A surface crowded with carboxylates poses an awkward problem: a binder has to make up for the water it strips from them while also fitting the little nonpolar surface that lies between them. This site, on an adenine-specific DNA methyltransferase from Bacillota, was of that kind, and the binder was a nanobody. All structures and binding effects described here were computed, not measured.

Target sequence: MSEQVTTIQQALWNSANVLRSKMDANEYKNYTLGIIFYKFLSDQLLEKTCDLMGEDFVDLNQAQALYEETYYDEEDGEDLLNELRYTYSYTIHPDFTFTKFMEKINDNNFMLEELAQGFRDIERSHPDFENLFEDVDLMSRRLGPTPQKRNQTITAVMKELAGLNFAKNADLLGDAYEFLLGQFASESGKKAGEFYTPQPVSELMTRIAIQGKEDKLGLTAYDPTMGFRVIIVIEANSYVNIRSSRLLPKFKTQKINSWCAA

Starting nanobody, numbered sequentially along the chain: QVQLVESGGGLVRPGGSLRLSCAASGSDRSIYRMGWYRQAPGKQRELVARIRKRGTTKYADSVKGRFTISRDNAKNAVYLQMNSLKPEDTAVYYCNAFLFPSRENDYWGQGTQVTVSS

Folding the sequences together gives this model.
Amino acid sequence: MSEQVTTIQQALWNSANVLRSKMDANEYKNYTLGIIFYKFLSDQLLEKTCDLMGEDFVDLNQAQALYEETYYDEEDGEDLLNELRYTYSYTIHPDFTFTKFMEKINDNNFMLEELAQGFRDIERSHPDFENLFEDVDLMSRRLGPTPQKRNQTITAVMKELAGLNFAKNADLLGDAYEFLLGQFASESGKKAGEFYTPQPVSELMTRIAIQGKEDKLGLTAYDPTMGFRVIIVIEANSYVNIRSSRLLPKFKTQKINSWCAA
Amino acid sequence: QVQLVESGGGLVRPGGSLRLSCAASGSDRSIYRMGWYRQAPGKQRELVARIRKRGTTKYADSVKGRFTISRDNAKNAVYLQMNSLKPEDTAVYYCNAFLFPSRENDYWGQGTQVTVSS
């Protein structure tokens, strides 16, 4: 498992190719980013499950099996869910993890409605996550004229993204956002600053980034690739600056330290 | 507070067998994972075998096929059947118990000596 890492550029290019003939760049960006983000949330939860249970993370399939075993344990399941809710403010049912969906895809048993339910379950987990996936319309006829063809289209996108490995690249989600914003600016003729990270995504990424570090990070998170962007997004006035600081992280690190000291 | 008591160690000739036992007291629920580690003189403590309460096992490569771990969930007890023993298996064997959800719930026994000598 650890040696088959899909490059971010290849995965994003292939996902765009699936959707490019069906919708414009602004629209297919939303599907690709939304599905990448769902995979990130799913993979993060599985990795945390291994950590909470004191088990080594080997690969997502073994982590999925551990999650299912523990989730359904009458003594441990509720404790696991409580720890996950405390850590992330969301959970994903074992039947709706991205890893489980890939198993269902491989068995020709995946239903697009399950991904839609997964989106809603995350959105309902906390008021700050309302509308987290609103730009990803899984019922759009642009995905296909029938439910079956829409299912096939999303399945094709999910297959292209399945190889992304967030555990080996902490900045992968940020890199995906930056790449897609640059690609969409080039194709659409719009400036890159006209594409913004949705506020619910920013809030959830902030909770993930500061889990268990509230006494340290709310004021001093100056990782220029992850914590810096998250902090700027929380303040909402920094969407354009987030893109700029991604390109010039050293300068933004100094600005973040100034804000944290205030 | 979980307390672990090991038994069954001793001296045995190469090719022989021993059965280690460990009982946990002080827990009112099934222990998530129990296992055996060993430490030979001058070496770091290493995993020998572990077993979750649902039966999933893990073994060190050096003992696969020779050692079998089992447990009795009602007694919170774990057992290590050691067959085809080699001089390299000589070590102090420690019982381990892990209780979810806290990593601070990792408990160790006092250890039992296993010596394999011709």

In the starting model, binder Arg29 in CDR1 paired with target Asp76 and Asp79, while binder Arg33, Arg50 and Arg52 converged on target Glu55. In CDR2, Lys53 and Arg54 reached the acids around target Asp73. From CDR3, Phe98 and Phe100 covered a nonpolar patch around target Met53. This design was the first baseline.

The modeling suggested that changing Arg29 to Ser, Arg50 to Glu, Lys58 to Phe and Arg103 to Tyr loosened binding greatly. No reliable complex emerged. The replacements removed cationic partners of target Glu55, Asp56, Asp76 and Asp79, so a poorer charge match was the likely cause.

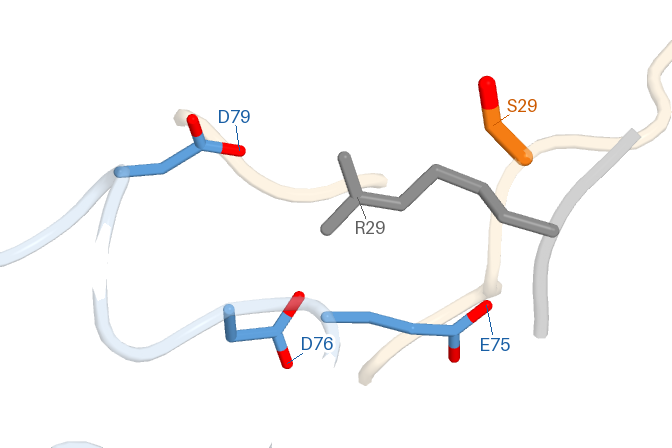
Arg29 to Ser, overlaid on the baseline pose near target Glu75, Asp76 and Asp79, with the old side chain gray, the new one orange and target residues blue. In every panel, a dashed line is a polar contact in that particular model; the description keeps to bonds found in a majority of the models.

Taking Lys53 to Arg and Phe98 to Tyr pushed predicted binding downward. Arg53 kept the salt bridges to target Asp73, Glu75 and Asp76, and Tyr98 added a hydrogen bond to the backbone of target Gly54. Losses elsewhere, including the bridge from binder Lys58 to target Asp56, may have outweighed that gain.

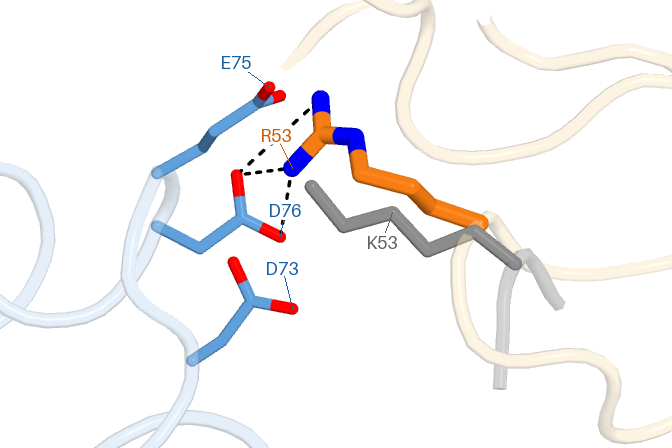
Lys53 to Arg beside target Asp73, Glu75 and Asp76.

With Asp28 changed to Ser and Arg54 to Ser, the nanobody was expected to bind more strongly. Position 54 traded a salt bridge with target Asp73 for a hydrogen bond to target Glu69. Position 28 made no lasting contact, but removing an acid there offset the lost positive charge. Either replacement could have helped, and this variant became the baseline.

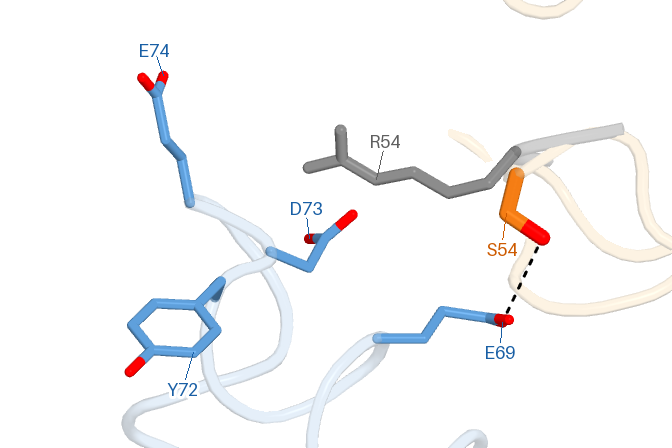
Arg54 to Ser near target Glu69 and Asp73.

What Arg29 to Lys, Arg50 to Gly, Ser54 to Asn and Phe100 to Pro did was leave predicted binding about as it was, so the baseline stood. Lys29 kept the salt bridges and Asn54 the hydrogen bond, while Gly50 let go of target Glu55. Pro100 retained only target Met53, but neighboring binder Pro101 now met target Met53 and Leu80, perhaps compensating for the missing ring.

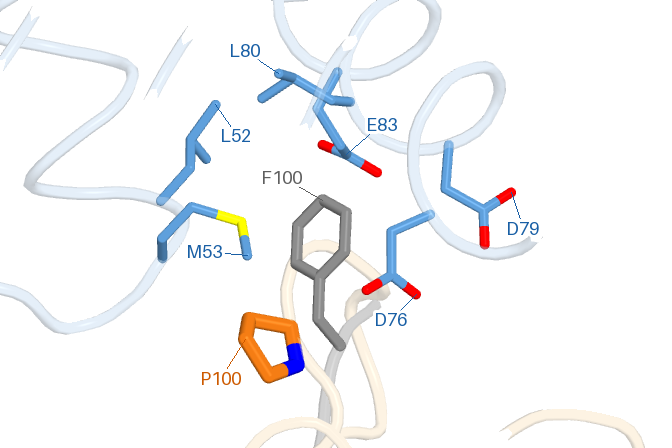
Phe100 to Pro with target Met53, Asp79 and Leu80.

The modeled complex suggested that Arg29 to Lys, Tyr32 to Arg, Phe100 to Tyr and Arg103 to Leu weakened binding sharply. Arg32 gained a bridge to target Asp76, which position 29 lost, and gave up the tyrosine's hydrogen bond to target Glu55. Leu103 forfeited a bridge that the baseline's Arg103 made with target Glu83. Where a charge sat apparently mattered.

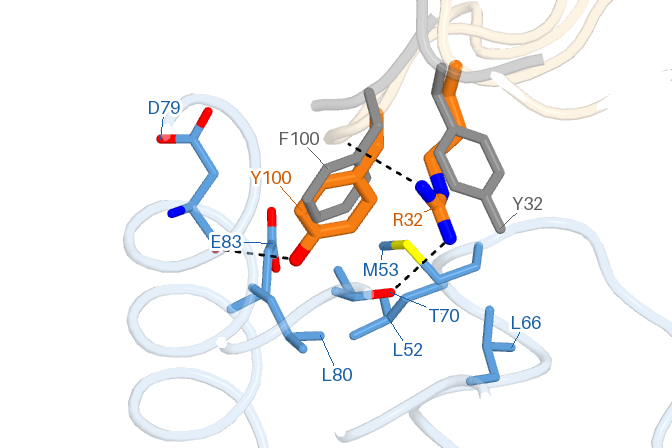
Phe100 to Tyr and Tyr32 to Arg with target Met53, Thr70 and Asp79.

Changing Ser30 to Ala and Arg33 to Tyr drove computed binding steeply downward. Position 30 only grazed target Glu75 either way. Arg33, however, had bridged to target Glu55 and hydrogen-bonded to the backbone of target Met53 and Gly54, whereas tyrosine merely brushed that methionine. Losing this network was the likelier cause.

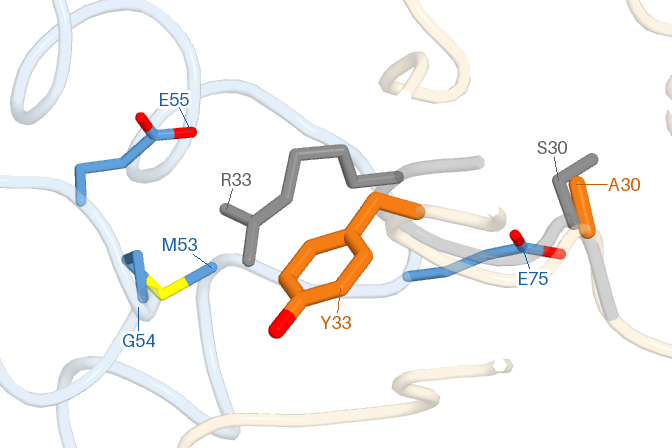
Arg33 to Tyr and Ser30 to Ala with target Met53, Gly54, Glu55 and Glu75.

Edited by Ser54 to Arg and Phe100 to Trp, the binder was predicted to hold the target less strongly. Tryptophan kept the phenylalanine's contacts and added target Leu52. Arg54 regained target Asp73 at the cost of the hydrogen bond to target Glu69. That fitted a preference for serine, though the bulkier ring could also have contributed.

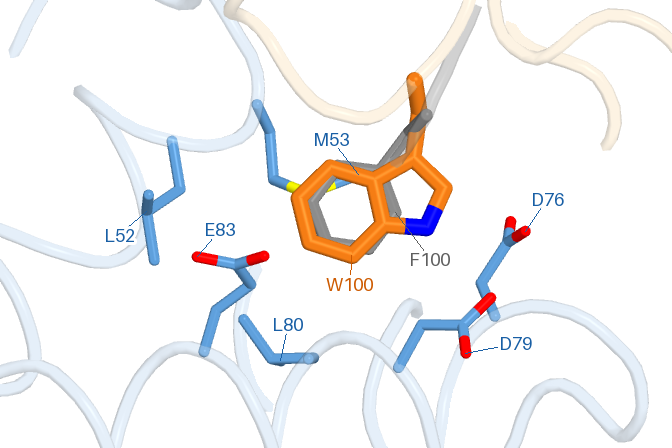
Phe100 to Trp with target Leu52, Met53 and Leu80.

The joint effect of Arg29 to Tyr, Ser30 to Asn, Arg33 to Lys and Ser54 to Arg was to reduce modeled binding. Lys33 preserved the arginine's interactions, and Asn30 found a hydrogen bond to target Asp76. But Tyr29 lost hold of target Glu75, Asp76 and Asp79, and Arg54 again gave up the bond to target Glu69, probably the costlier changes.

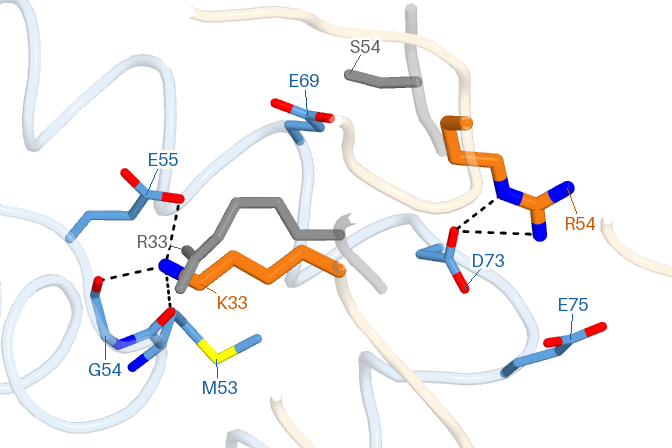
Arg33 to Lys and Ser54 to Arg with target Glu55, Glu69 and Asp73.

The calculation suggested that Arg29 to Glu and Phe100 to His loosened binding severely. The nanobody could not be placed with any certainty. Plausibly, Glu29 was repelled by the target acids that arginine had paired with, and the more polar histidine suited target Met53 and Leu80 less well.

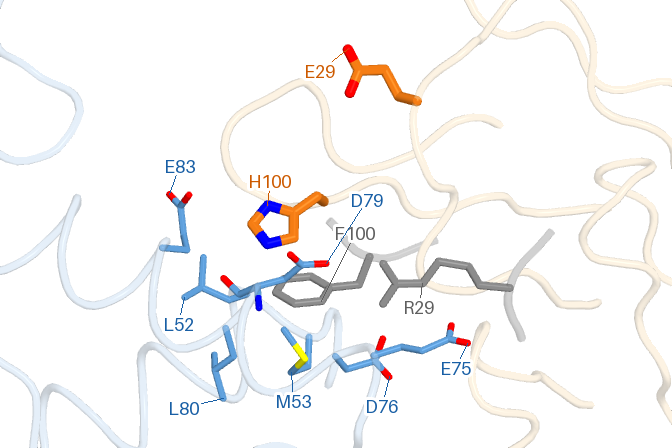
Phe100 to His and Arg29 to Glu with target Met53, Asp76, Asp79 and Leu80.

Together, Arg29 to Tyr and Ser54 to Asp pushed predicted binding far down, again without a trustworthy pose. Judging from the baseline, the pair removed salt bridges to target Asp76 and Asp79 while setting a carboxylate beside target Glu69.

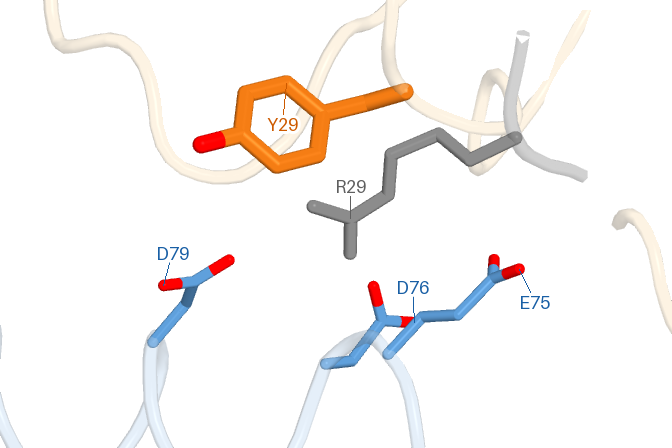
Arg29 to Tyr near target Glu75, Asp76 and Asp79.

Given Arg29 to Lys, Arg50 to His, Thr56 to Tyr and Phe100 to Tyr, the nanobody was expected to bind less strongly. Lys29 kept the bridge to target Asp76 but lost the one to Asp79, and His50 and Tyr56 only skimmed the target. A new hydrogen bond from Tyr100 to the backbone of target Asp79 apparently did not make up the difference.

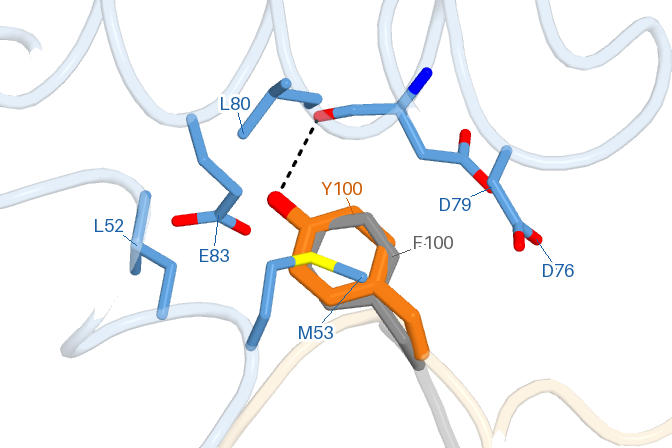
Phe100 to Tyr with target Leu52, Met53, Asp79 and Leu80.

What Ser54 to Asp and Arg103 to Tyr did was lower computed binding. Asp54 sat close to the like charge of target Glu69, where serine had made a hydrogen bond, and Tyr103 dropped the bridge to target Glu83. Both replacements made the binder more negative, presumably a liability here.

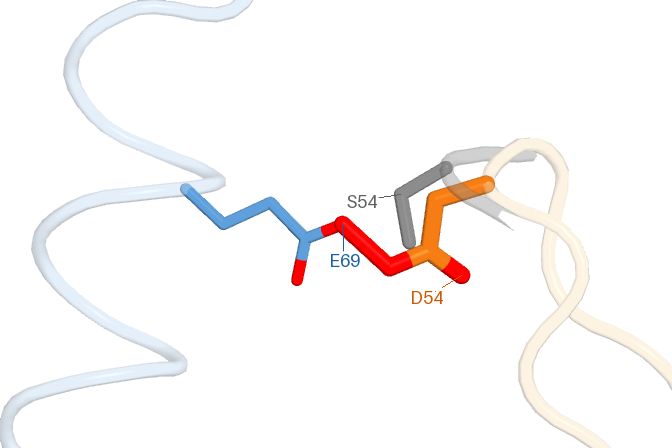
Ser54 to Asp beside target Glu69.

The modeled complex suggested that Tyr32 to His and Ser102 to Gly tightened binding. With a smaller ring, His32 still lay against target Met53 and hydrogen-bonded to target Glu55, while Gly102 just reached target Glu83. Binder Ser30 took up contacts with target Glu75 and Asp76 as binder Arg29 released them. These exchanges did not clearly explain the gain. Both replacements were carried into the baseline.

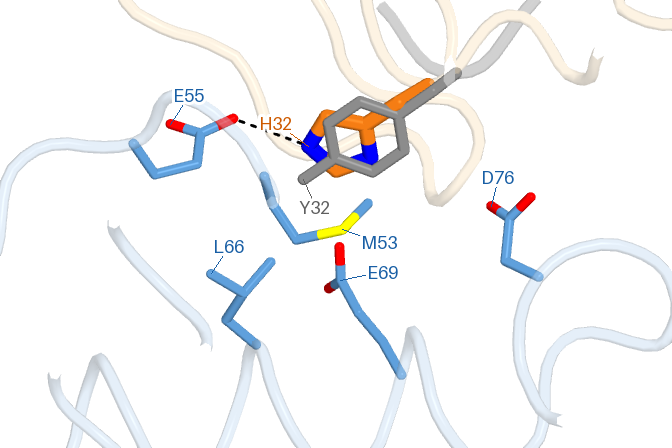
Tyr32 to His with target Met53 and Glu55.

Combining Ser30 to Phe, Ser54 to Ile, Phe100 to Met and Gly102 to Leu sent predicted binding sharply downward. There was no dependable complex to inspect, but the serines had hydrogen-bonded to target Asp76 and Glu69. Greasy side chains would probably shield those acids from water and offer nothing in return.

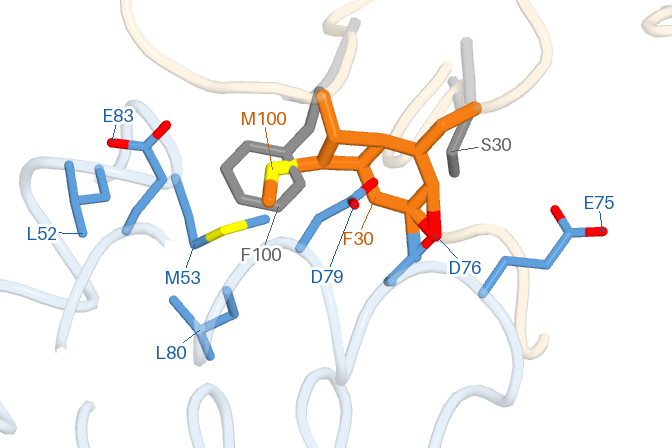
Phe100 to Met and Ser30 to Phe with target Met53, Glu75, Asp76 and Leu80.

With Ile31 to Pro, Arg50 to Asn, Thr56 to Ile and Lys58 to Leu, the nanobody was predicted to bind more strongly. Asn50 gave up the bridge to target Glu55, Pro31 and Leu58 made no lasting contact, and Ile56 stayed at the fringe of target Glu69. Meanwhile, binder Arg29 recovered target Glu75 and Asp76 as binder Ser30 ceded contacts there. The benefit was therefore probably indirect, perhaps from proline shaping CDR1, although no variant isolated it. These replacements were kept.

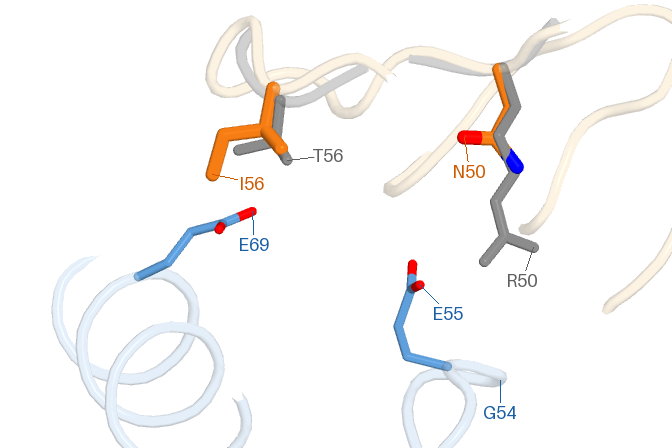
Arg50 to Asn and Thr56 to Ile near target Gly54, Glu55 and Glu69.

That variant was the best overall, with predicted binding far better than the start's. It carried Asp28 to Ser, Ile31 to Pro, Tyr32 to His, Arg50 to Asn, Arg54 to Ser, Thr56 to Ile, Lys58 to Leu and Ser102 to Gly.

Final sequence: QVQLVESGGGLVRPGGSLRLSCAASGSSRSPHRMGWYRQAPGKQRELVANIRKSGITLYADSVKGRFTISRDNAKNAVYLQMNSLKPEDTAVYYCNAFLFPGRENDYWGQGTQVTVSS

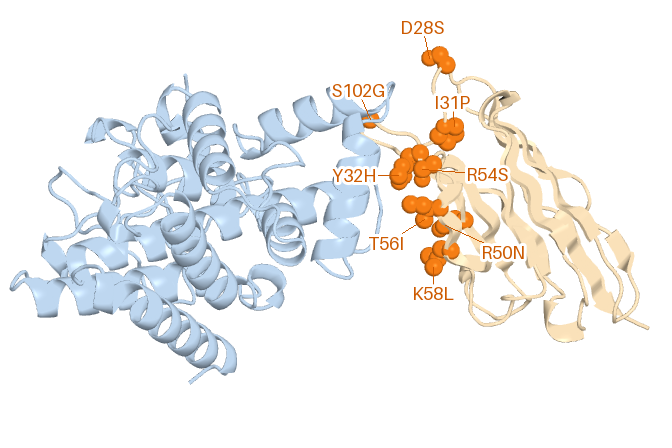
The final complex, with the target pale blue, the binder pale orange and side chains that differ from the start as orange spheres.

The predictions favored well-placed cations around a small nonpolar contact. Binder Arg29 faced target Asp76 and Asp79, and binder Arg33 held target Glu55 and the adjoining backbone. Binder Arg52, never varied, spanned target Glu55 and Glu69, while binder Lys53 met target Asp73, Glu75 and Asp76. Compact hydrogen-bonding side chains completed the polar face, with His32 toward target Glu55 and Ser54 toward target Glu69. Binder Phe98 and Phe100 covered the patch around target Met53. No variant replacing either improved, although one with Pro100 held level.

Positive charge was not needed everywhere, since binder positions 50, 54 and 58 all shed it in improved designs. What the predictions disfavored were variants that introduced acids at binder positions 29, 50 or 54, removed the cation at 29 or 33, or put greasy groups where serines had met carboxylates. Because replacements always came in groups, each of these positional preferences remains an inference.